# Substitutions in a minibinder against a VapC family toxin

The target is a type II toxin-antitoxin system VapC family toxin from Acidobacteriota.

Target sequence: MRVLLDAVAFLFAIENPDRLSRTARAMMREPANQRELSVVSLAEFAMKNAAGKLNLSREDALEALRRLQVSLVPYAEAHVLQLMTLPVHHRDPFDRMLIAQALAEDVPVMTCDKEFRKYKGLEVIW

Starting binder sequence: SKEREEEYKKAFARFVVELLEKDPEAAKEFMIAVMDGDKEKARKIYREYSKEPGGFFIFYLLFN

In silico complex, binder last:
């Protein structure tokens, strides 16, 4: 089963696994699952790290991907095309890009953010 | 024509992907400007990061 982690879910898996829901923890542990992190989230980490709002270097994020067996997935033109049709419920561009990617790929998003549930056709895991 | 609109949409999508890779902060600001309808700010960011002379068409498409 493919699942796309949002930025916060990935950070919880790194630093605070007990803050993941029981369902999310089970998904992180199951070897048959394909856990994915978008390049959008990596870009958000880099931006926040440079601004001093997050202490997570690029090297630390890449090591965490390997340790947690999470694949880094690219952001493609098809995802932007989906983004162009996305209803406005969020103002955060990175969240909007992630939602568009998940919809275009027909993949659930692991997130504790209830605002994600406002998007028709988006499966949310938490 | 619809083919030309699809080409412009793809060119816009390509720009967004490249901007995200080059400068995530600028990508964030660009997307906010587009959502807000701030044509002047969106065009300024586009000019700074685009190498394509077709930027006027992409910018026009964004705000129509």
């Amino acid at each position: 089963m493919r699942v796309l982690l949002d930025a916060v879910a990935f950070l919880f898996a790194i630093e605070n696994p007990d803050r993941l829901s029981r369902t999310a923890r089970a998904m992180m542990r199951e070897p048959a699952n394909q856990r994915e992190l978008s390049v959008v989230s990596l870009a958000e980490f880099a931006m926040k790290n440079a601004a001093g709002k997050l202490n997570l270097s690029r090297e630390d994020a890449l090591e965490a991907l390997r340790r947690l067996q999470v694949s880094l997935v690219p952001y493609a033109e098809a995802h932007v095309l989906q983004l162009m049709t996305l209803p406005v419920h969020h103002r955060d561009p990175f969240d909007r890009m992630l939602i568009a990617q998940a919809l275009a790929e027909d993949v659930p998003v692991m997130t504790c953010d209830k605002e994600f549930r406002k998007y028709k056709g988006l499966e949310v895991i938490w | 024509s619809k083919e030309r609109e699809e080409e412009y949409k793809k060119a816009f999508a390509r720009f967004v992907v490249e901007l995200l890779e080059k400068d995530p902060e600028a990508a964030k600001e660009f997307m906010i400007a587009v959502m807000d309808g701030d044509k002047e700010k969106a065009r300024k960011i586009y000019r700074e990061y685009s190498k394509e002379p077709g930027g006027f068409f992409i910018f026009y498409l964004l705000f129509n």

Every structure and every effect on binding described here comes from computation, not experiment.

## Round 1: D23S + I32T + M35L

In the starting binder, loop residue Asp23 has no steady target contact. On helix 2, Ile32 rests against target Pro93, and Met35 against target Arg91 and Arg96. What do serine, threonine and leucine do in their places?

Prediction: Predicted affinity increases, and this design becomes the running best. Leu35 keeps both arginine contacts and adds target Val88, Thr32 only grazes Pro93, and Ser23 stays off the interface. Binder Val17 also gains contact with target Glu77. Leucine may fill its site better, but the substitutions cannot be credited separately.

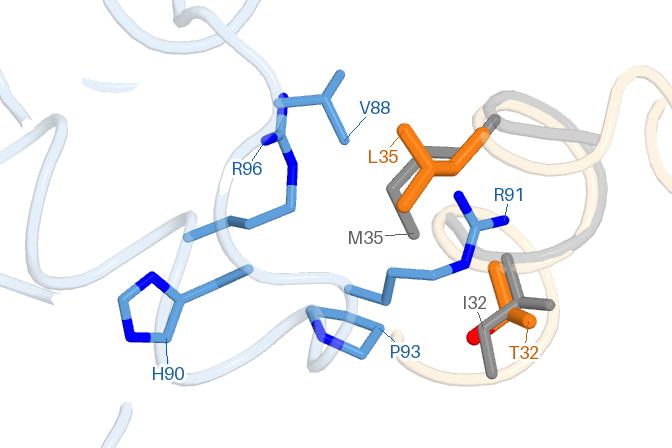
M35L and I32T near target Val88, Arg91, Pro93 and Arg96, with old side chains gray, new ones orange and target residues blue. Throughout, dashed lines are the polar contacts of just the one model drawn; the description keeps to bonds found in a majority of the models.

## Round 2: L35W

Binder Leu35 now sits against target Val88, Arg91 and Arg96. How does tryptophan fare there?

Prediction: The variant is expected to be a much weaker binder, so Leu35 stays. It cannot be placed reliably on the target, leaving its contacts unknown. The rigid indole is probably too large for a site that accepts methionine and leucine.

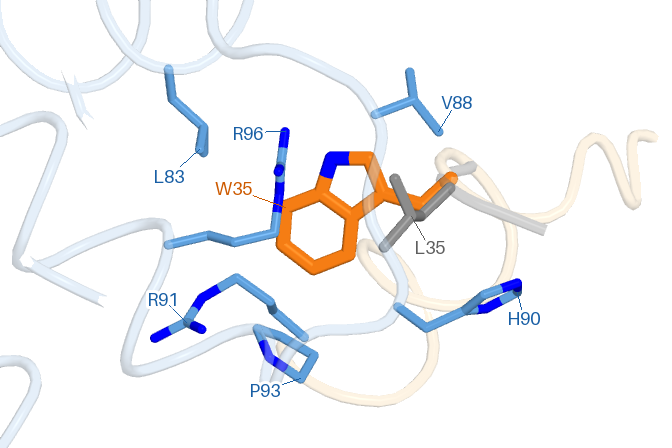
L35W among target Leu83, Val88, Arg91 and Arg96.

## Round 3: E25W

Glu25, early in binder helix 2, leans on target Met47. What happens when it becomes tryptophan?

Prediction: Predicted affinity decreases, and Glu25 is retained. Trp25 still meets Met47 but finds no new partner. One possible explanation is that the position is largely exposed to water, which suits a charge better than a broad hydrophobic ring.

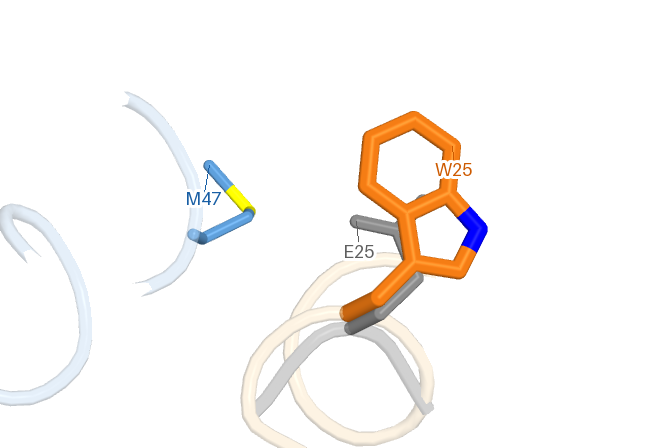
E25W beside target Met47.

## Round 4: A13I

Ala13, on binder helix 1, touches target Glu77, Val80 and Leu81. What follows from putting isoleucine here?

Prediction: Predicted affinity decreases sharply, and the running best is unchanged. No dependable bound arrangement emerges. Since even alanine's methyl group reaches the target helix, there is probably little room for a branched side chain.

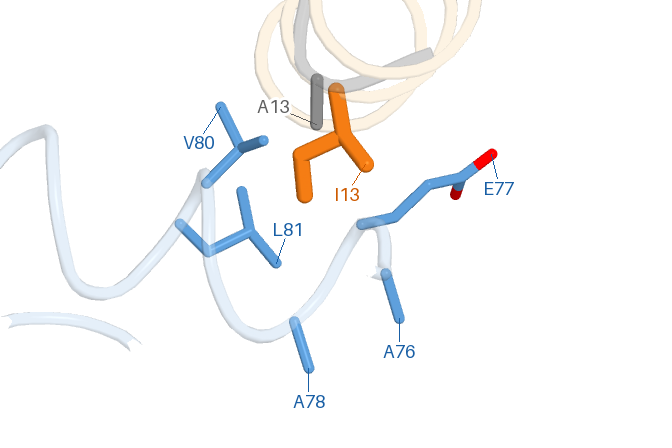
A13I superimposed on the earlier design's pose, near target Glu77, Val80 and Leu81.

## Round 5: A13H + V16Y + L62Y

On binder helix 1, Ala13 faces target Glu77, Val80 and Leu81, and Val16 also meets Val80. Binder Leu62, on helix 4, brushes target Met84. How do a histidine and two tyrosines compare?

Prediction: A far weaker binder is expected, and none of the substitutions is kept. The modelled complex is too uncertain to read contacts from. Rings at 13 and 16 may crowd the target helix, though this round cannot apportion the loss.

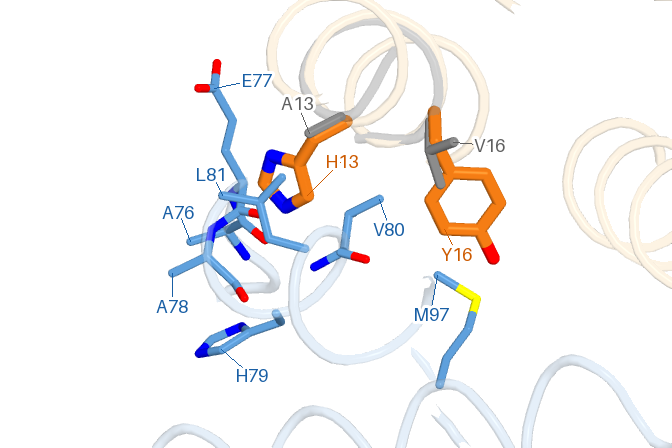
A13H and V16Y overlaid on the earlier design's pose, with target Glu77, Val80, Leu81 and Met97.

## Round 6: D36Y

Asp36, on binder helix 2, forms a salt bridge with target Arg91. What is the effect of tyrosine here?

Prediction: The variant is expected to be a weaker binder, so Asp36 remains. Tyr36 lies against Arg91 and hydrogen-bonds to it, while binder Arg14 gains a salt bridge to target Glu77. However, binder Lys9, Met31 and Leu35 lose touch with target Met84, Pro93 and Arg91, respectively. The new interactions apparently do not repay the lost charge pair and packing.

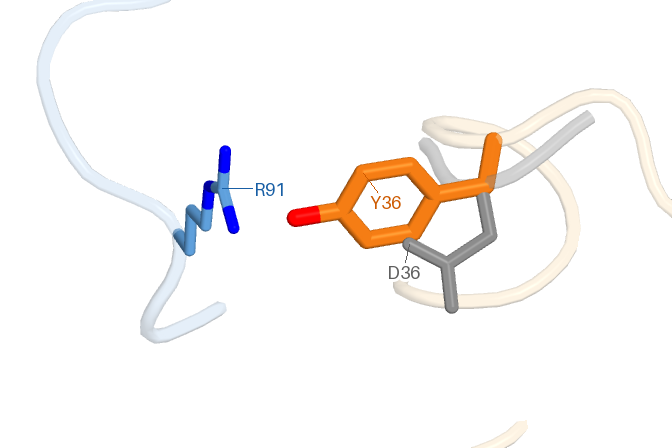
D36Y next to target Arg91.

## Round 7: A13H

Binder Ala13 lies against target Glu77, Val80 and Leu81. What does histidine do here without the accompanying tyrosines?

Prediction: There is a large decrease in predicted affinity, and Ala13 stays. The binder's position on the target is unresolved. Histidine alone is thus enough for a loss like that of round 5, probably through crowding, while the tyrosines' effects remain unknown.

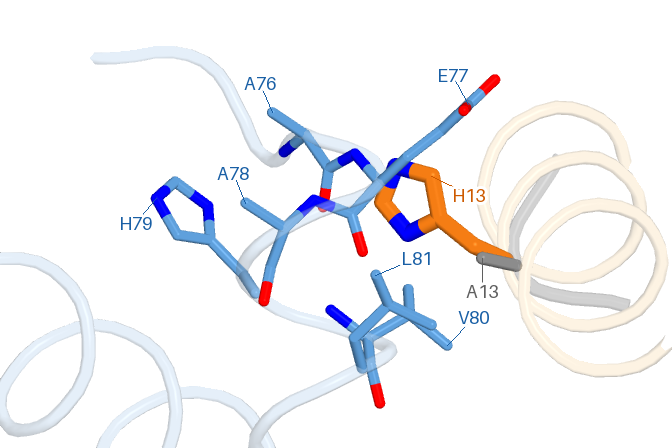
A13H placed on the earlier design's pose, beside target Glu77, Val80 and Leu81.

## Round 8: V16I

Binder Val16 makes a hydrophobic contact with target Val80. Does isoleucine's extra carbon matter?

Prediction: Predicted affinity is about the same, and the running best keeps valine. Ile16 still touches Val80. Binder Arg14 gains a salt bridge to target Glu77, and target Met84 gains binder Phe63 as a partner while losing Lys9. The site seems to tolerate a slightly larger aliphatic group without benefiting from it.

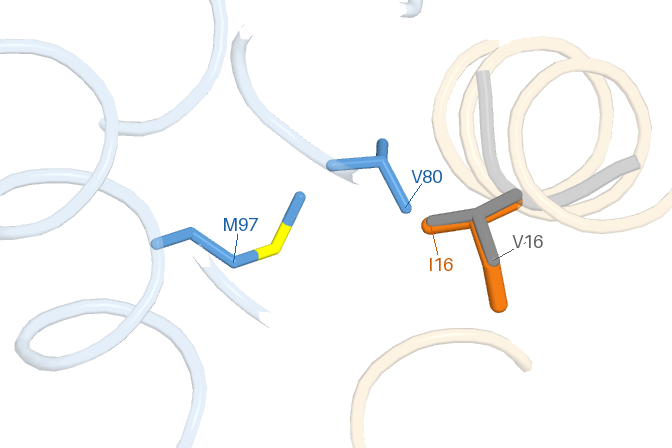
V16I with target Val80 and Met97.

## Round 9: A13F + P24S + M31W

Binder Ala13 contacts target Glu77, Val80 and Leu81. On binder helix 2, Pro24 meets target Ala43, and Met31 spans target Leu83 and Pro93. What comes of phenylalanine, serine and tryptophan at these positions?

Prediction: Predicted affinity decreases greatly, and the set is dropped. No trustworthy binding geometry is found. Phenylalanine fits the pattern of larger residues faring poorly at 13, but the other substitutions may contribute too.

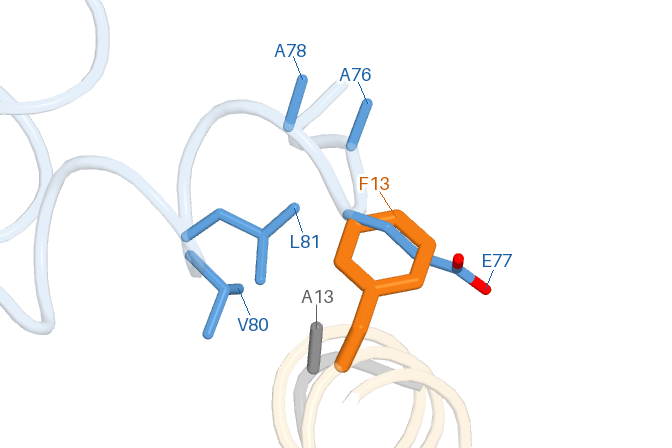
A13F superimposed on the earlier design's pose, facing target Glu77, Val80 and Leu81.

## Round 10: V17D

Val17, on binder helix 1, rests on target Ala76 and Glu77. How does aspartate behave in its place?

Prediction: This is expected to be a much weaker binder, and Val17 is kept. The variant has no well-defined placement on the target. Aspartate would bring a negative charge close to Glu77 and may have to shed water to fit, both plausible costs.

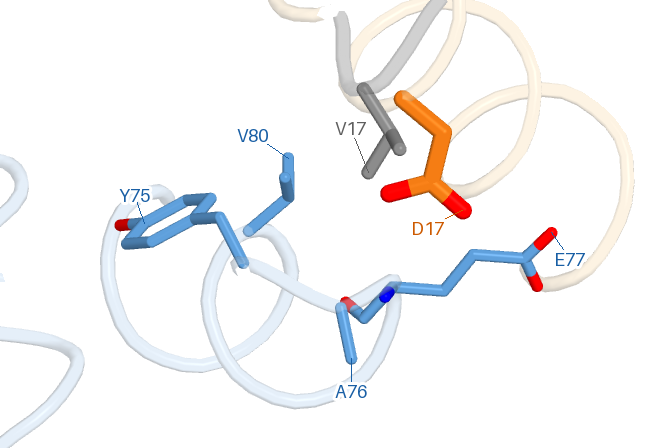
V17D overlaid on the earlier design's pose, near target Tyr75, Ala76, Glu77 and Val80.

## Round 11: K9Y + D36E + L62Q

Lys9, on binder helix 1, lies along target Met84, which binder Leu62 only skims. Binder Asp36 pairs with target Arg91. What happens with tyrosine at 9, glutamate at 36 and glutamine at 62?

Prediction: Predicted affinity decreases steeply, leaving the running best as it is. The new contacts cannot be assigned reliably. Altered packing around Met84 or a longer acid poorly aligned with Arg91 could be responsible, but neither is isolated.

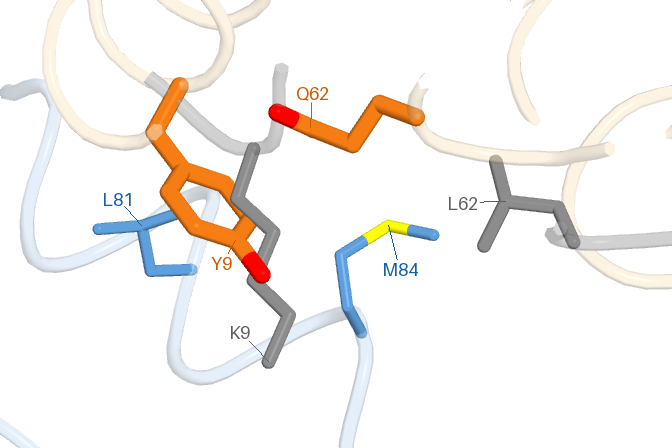
K9Y and L62Q near target Leu81 and Met84.

## Round 12: A27M

Ala27, on binder helix 2, makes no consistent contact with the target. What does methionine change?

Prediction: The variant is expected to be a stronger binder and becomes the running best. Met27 reaches target Pro93, Phe94 and Met97, and binder Pro24 also picks up Phe94. The flexible side chain probably fills a hydrophobic gap that alanine is too short to occupy.

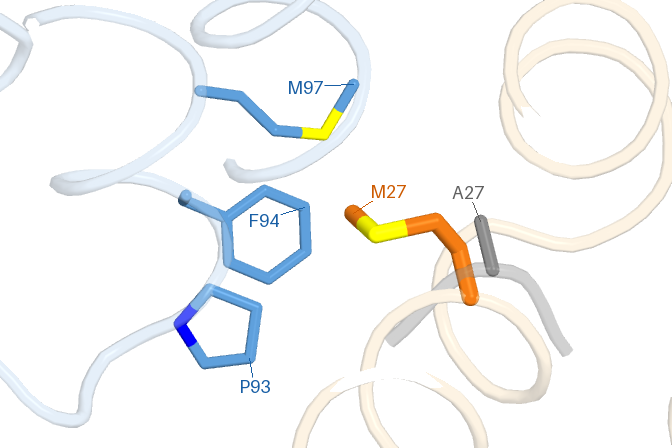
A27M with target Pro93, Phe94 and Met97.

## Round 13: V16L

Binder Val16 still sits against target Val80. How does leucine, which branches farther from the backbone, compare?

Prediction: Predicted affinity holds roughly steady, and Val16 stays. Leu16 makes the same Val80 contact. As with isoleucine, a modest aliphatic side chain appears sufficient here, whatever its branching.

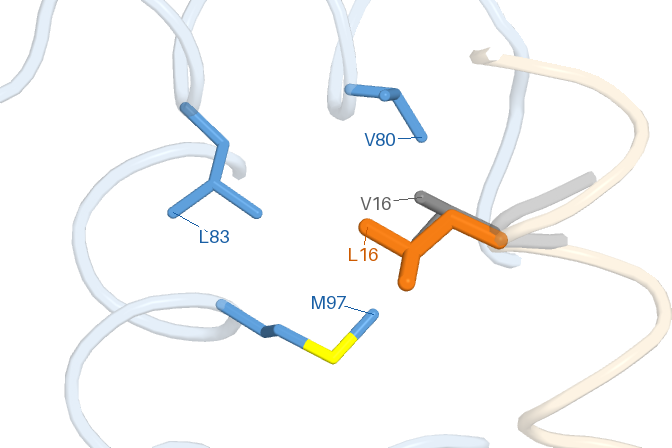
V16L near target Val80, Leu83 and Met97.

## Round 14: F56L + L62F

In the running best, neither Phe56 nor Leu62, both on binder helix 4, steadily touches the target. What results from swapping their side chains?

Prediction: Predicted affinity increases, and both substitutions join the running best. Neither new residue settles against the target, although binder Ala13 regains contact with target Leu81. Direct contacts do not explain the gain; repacking within the binder might adjust how helix 1 sits.

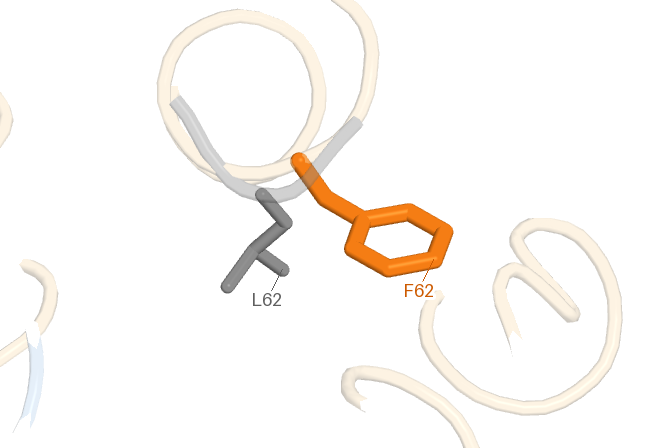
L62F, with no target residue near enough to be shown.

## Round 15: V17M + K28F + M31I

Binder Val17 touches target Ala76 and Glu77. On binder helix 2, Lys28 stretches across target Met47, Pro93 and Phe94, and Met31 meets target Leu83 and Pro93. How do methionine, phenylalanine and isoleucine fare in their places?

Prediction: A much weaker binder is expected, so the running best stands. Phe28 keeps lysine's partners, but Met17 loses Glu77, Ile31 loses Leu83, and binder Ala13 parts from target Leu81. Isoleucine may lack methionine's reach and the bulkier residues may disturb the fit, though no single cause is established.

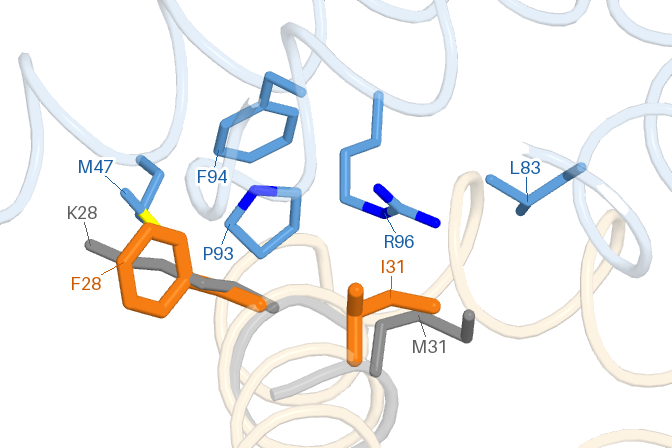
K28F and M31I among target Met47, Leu83, Pro93 and Phe94.

## Round 16: M27F + L35I

Binder Met27 now rests on target Phe94 and Met97, and binder Leu35 on target Val88, Arg91 and Arg96. What do phenylalanine at 27 and isoleucine at 35 bring?

Prediction: Predicted affinity decreases sharply, and neither is kept. Phe27 retains methionine's partners and adds target Pro93, but Ile35 holds only Arg96. Binder Pro24 gains target Met47, while binder Lys9, Ala13 and Val17 lose target Met84, Leu81 and Ala76, respectively. The rigid ring, isoleucine's different branching or both may unsettle the interface.

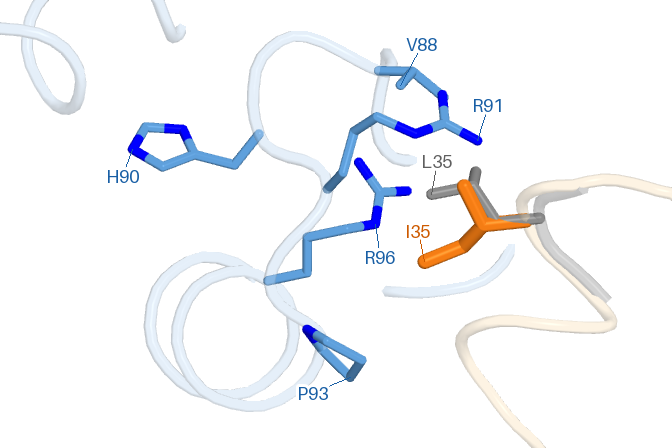
L35I beside target Val88, Arg91 and Arg96.

## Round 17: K10R

Lys10, on binder helix 1, has only glancing contact with target Glu77. Does arginine make a difference?

Prediction: Predicted affinity is essentially unchanged, and Lys10 remains. Arg10 is just as marginal a partner for Glu77, suggesting that the choice between these positive residues matters little at the rim.

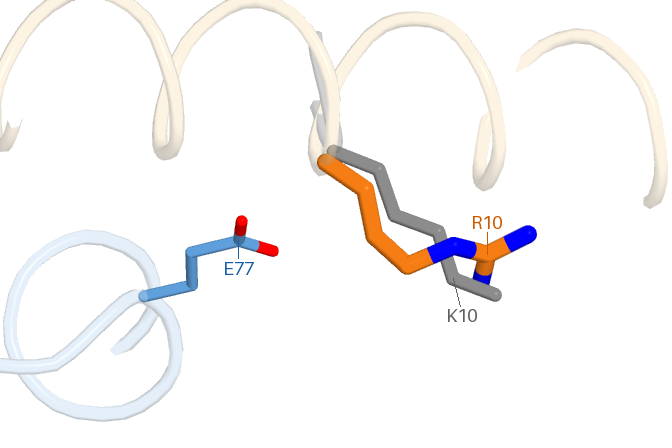
K10R near target Glu77.

## Round 18: R14I + E25D

Arg14, on binder helix 1, now only grazes target Glu77, while binder Glu25 leans on target Met47. What follows from isoleucine at 14 and aspartate at 25?

Prediction: The variant is expected to be a far weaker binder and is set aside. Ile14 lies against Glu77, Asp25 keeps Met47, and binder Val17 trades target Glu77 for Tyr75. These contacts hardly explain so large a loss. Removing a positive charge near Glu77 or shortening the acid at 25 might contribute.

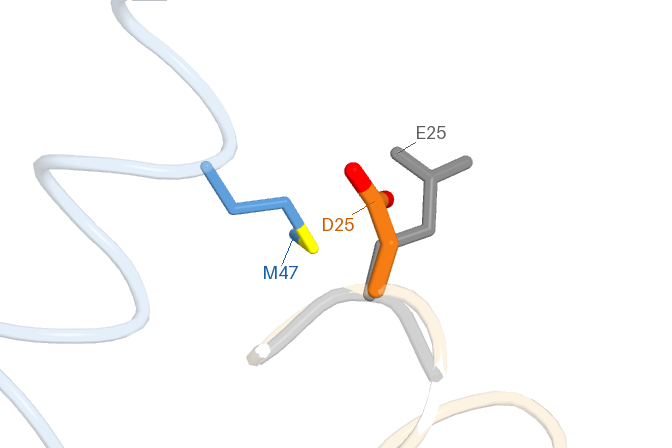
E25D next to target Met47.

## Round 19: V16L + M27F

Binder Val16 meets target Val80, and binder Met27 meets target Phe94 and Met97. How do leucine and phenylalanine work together?

Prediction: Predicted affinity decreases greatly, and the running best is retained. Leu16 keeps Val80, and Phe27 touches target Pro93, Phe94 and Met97. Binder Lys9, Leu20 and Pro24 gain target Leu81, Phe94 and Met47, respectively, but binder Ala13 loses Leu81 and binder Val17 loses target Ala76 and Glu77. Because V16L is neutral in an earlier design and M27F also features in round 16, the ring is the likelier cause, perhaps by shifting helix 1.

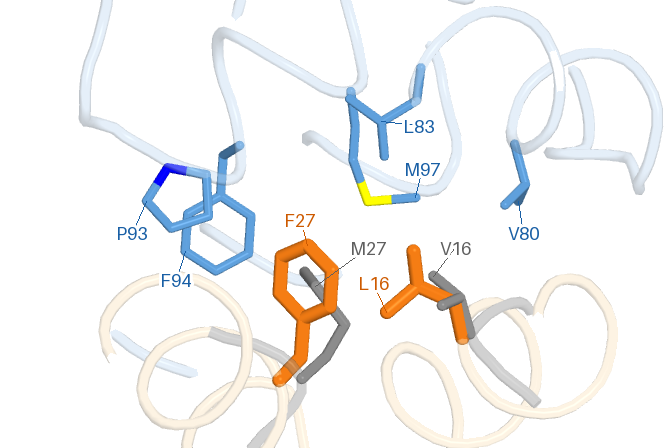
M27F and V16L with target Val80, Pro93, Phe94 and Met97.

## The resulting design

The overall best comes from round 14 and carries D23S + A27M + I32T + M35L + F56L + L62F. It is expected to be a much stronger binder than the starting design, and its interface is modelled with confidence.

Final binder sequence: SKEREEEYKKAFARFVVELLEKSPEAMKEFMTAVLDGDKEKARKIYREYSKEPGGLFIFYLFFN

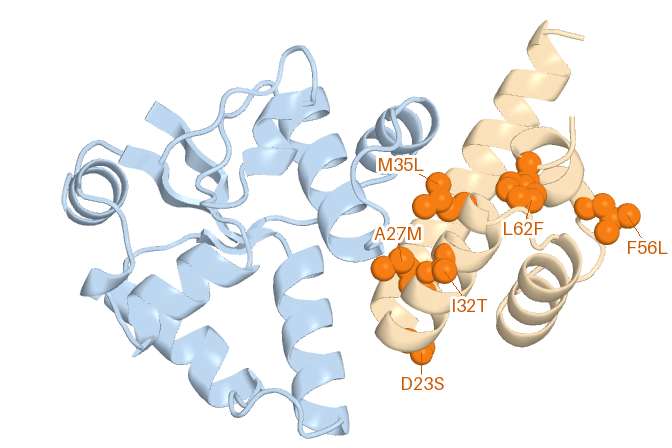
The whole final complex, with the target pale blue, the binder pale orange and side chains that differ from the start as orange spheres.

## What this target wants from a binder

The predictions favor two closely fitted binder helices. On helix 1, Lys9, Phe12, Ala13, Val16 and Val17 cover the target surface from Ala76 to Met84, and Leu20 meets target Val40, Ala43 and Tyr75. Binder position 13 does best with tiny alanine, 16 accepts valine, isoleucine or leucine, and 17 prefers valine to an acid.

On helix 2, Pro24, Glu25, Lys28 and Met31 together cover target Ala43, Met47, Leu83, Pro93 and Phe94. The predictions favor flexible methionine at 27 against target Phe94 and Met97, leucine at 35 against target Val88, Arg91 and Arg96, and aspartate at 36 to pair with Arg91. Of the retained substitutions, only A27M shows a benefit on its own; the rest, including the helix 4 swap, are supported as groups.

The predictions argue against larger residues at binder position 13, aspartate at 17, tryptophan at 25 or 35, tyrosine at 36 and probably phenylalanine at 27. Added bulk appears useful where it reaches unoccupied hydrophobic surface, and often costly where the binder already fits closely.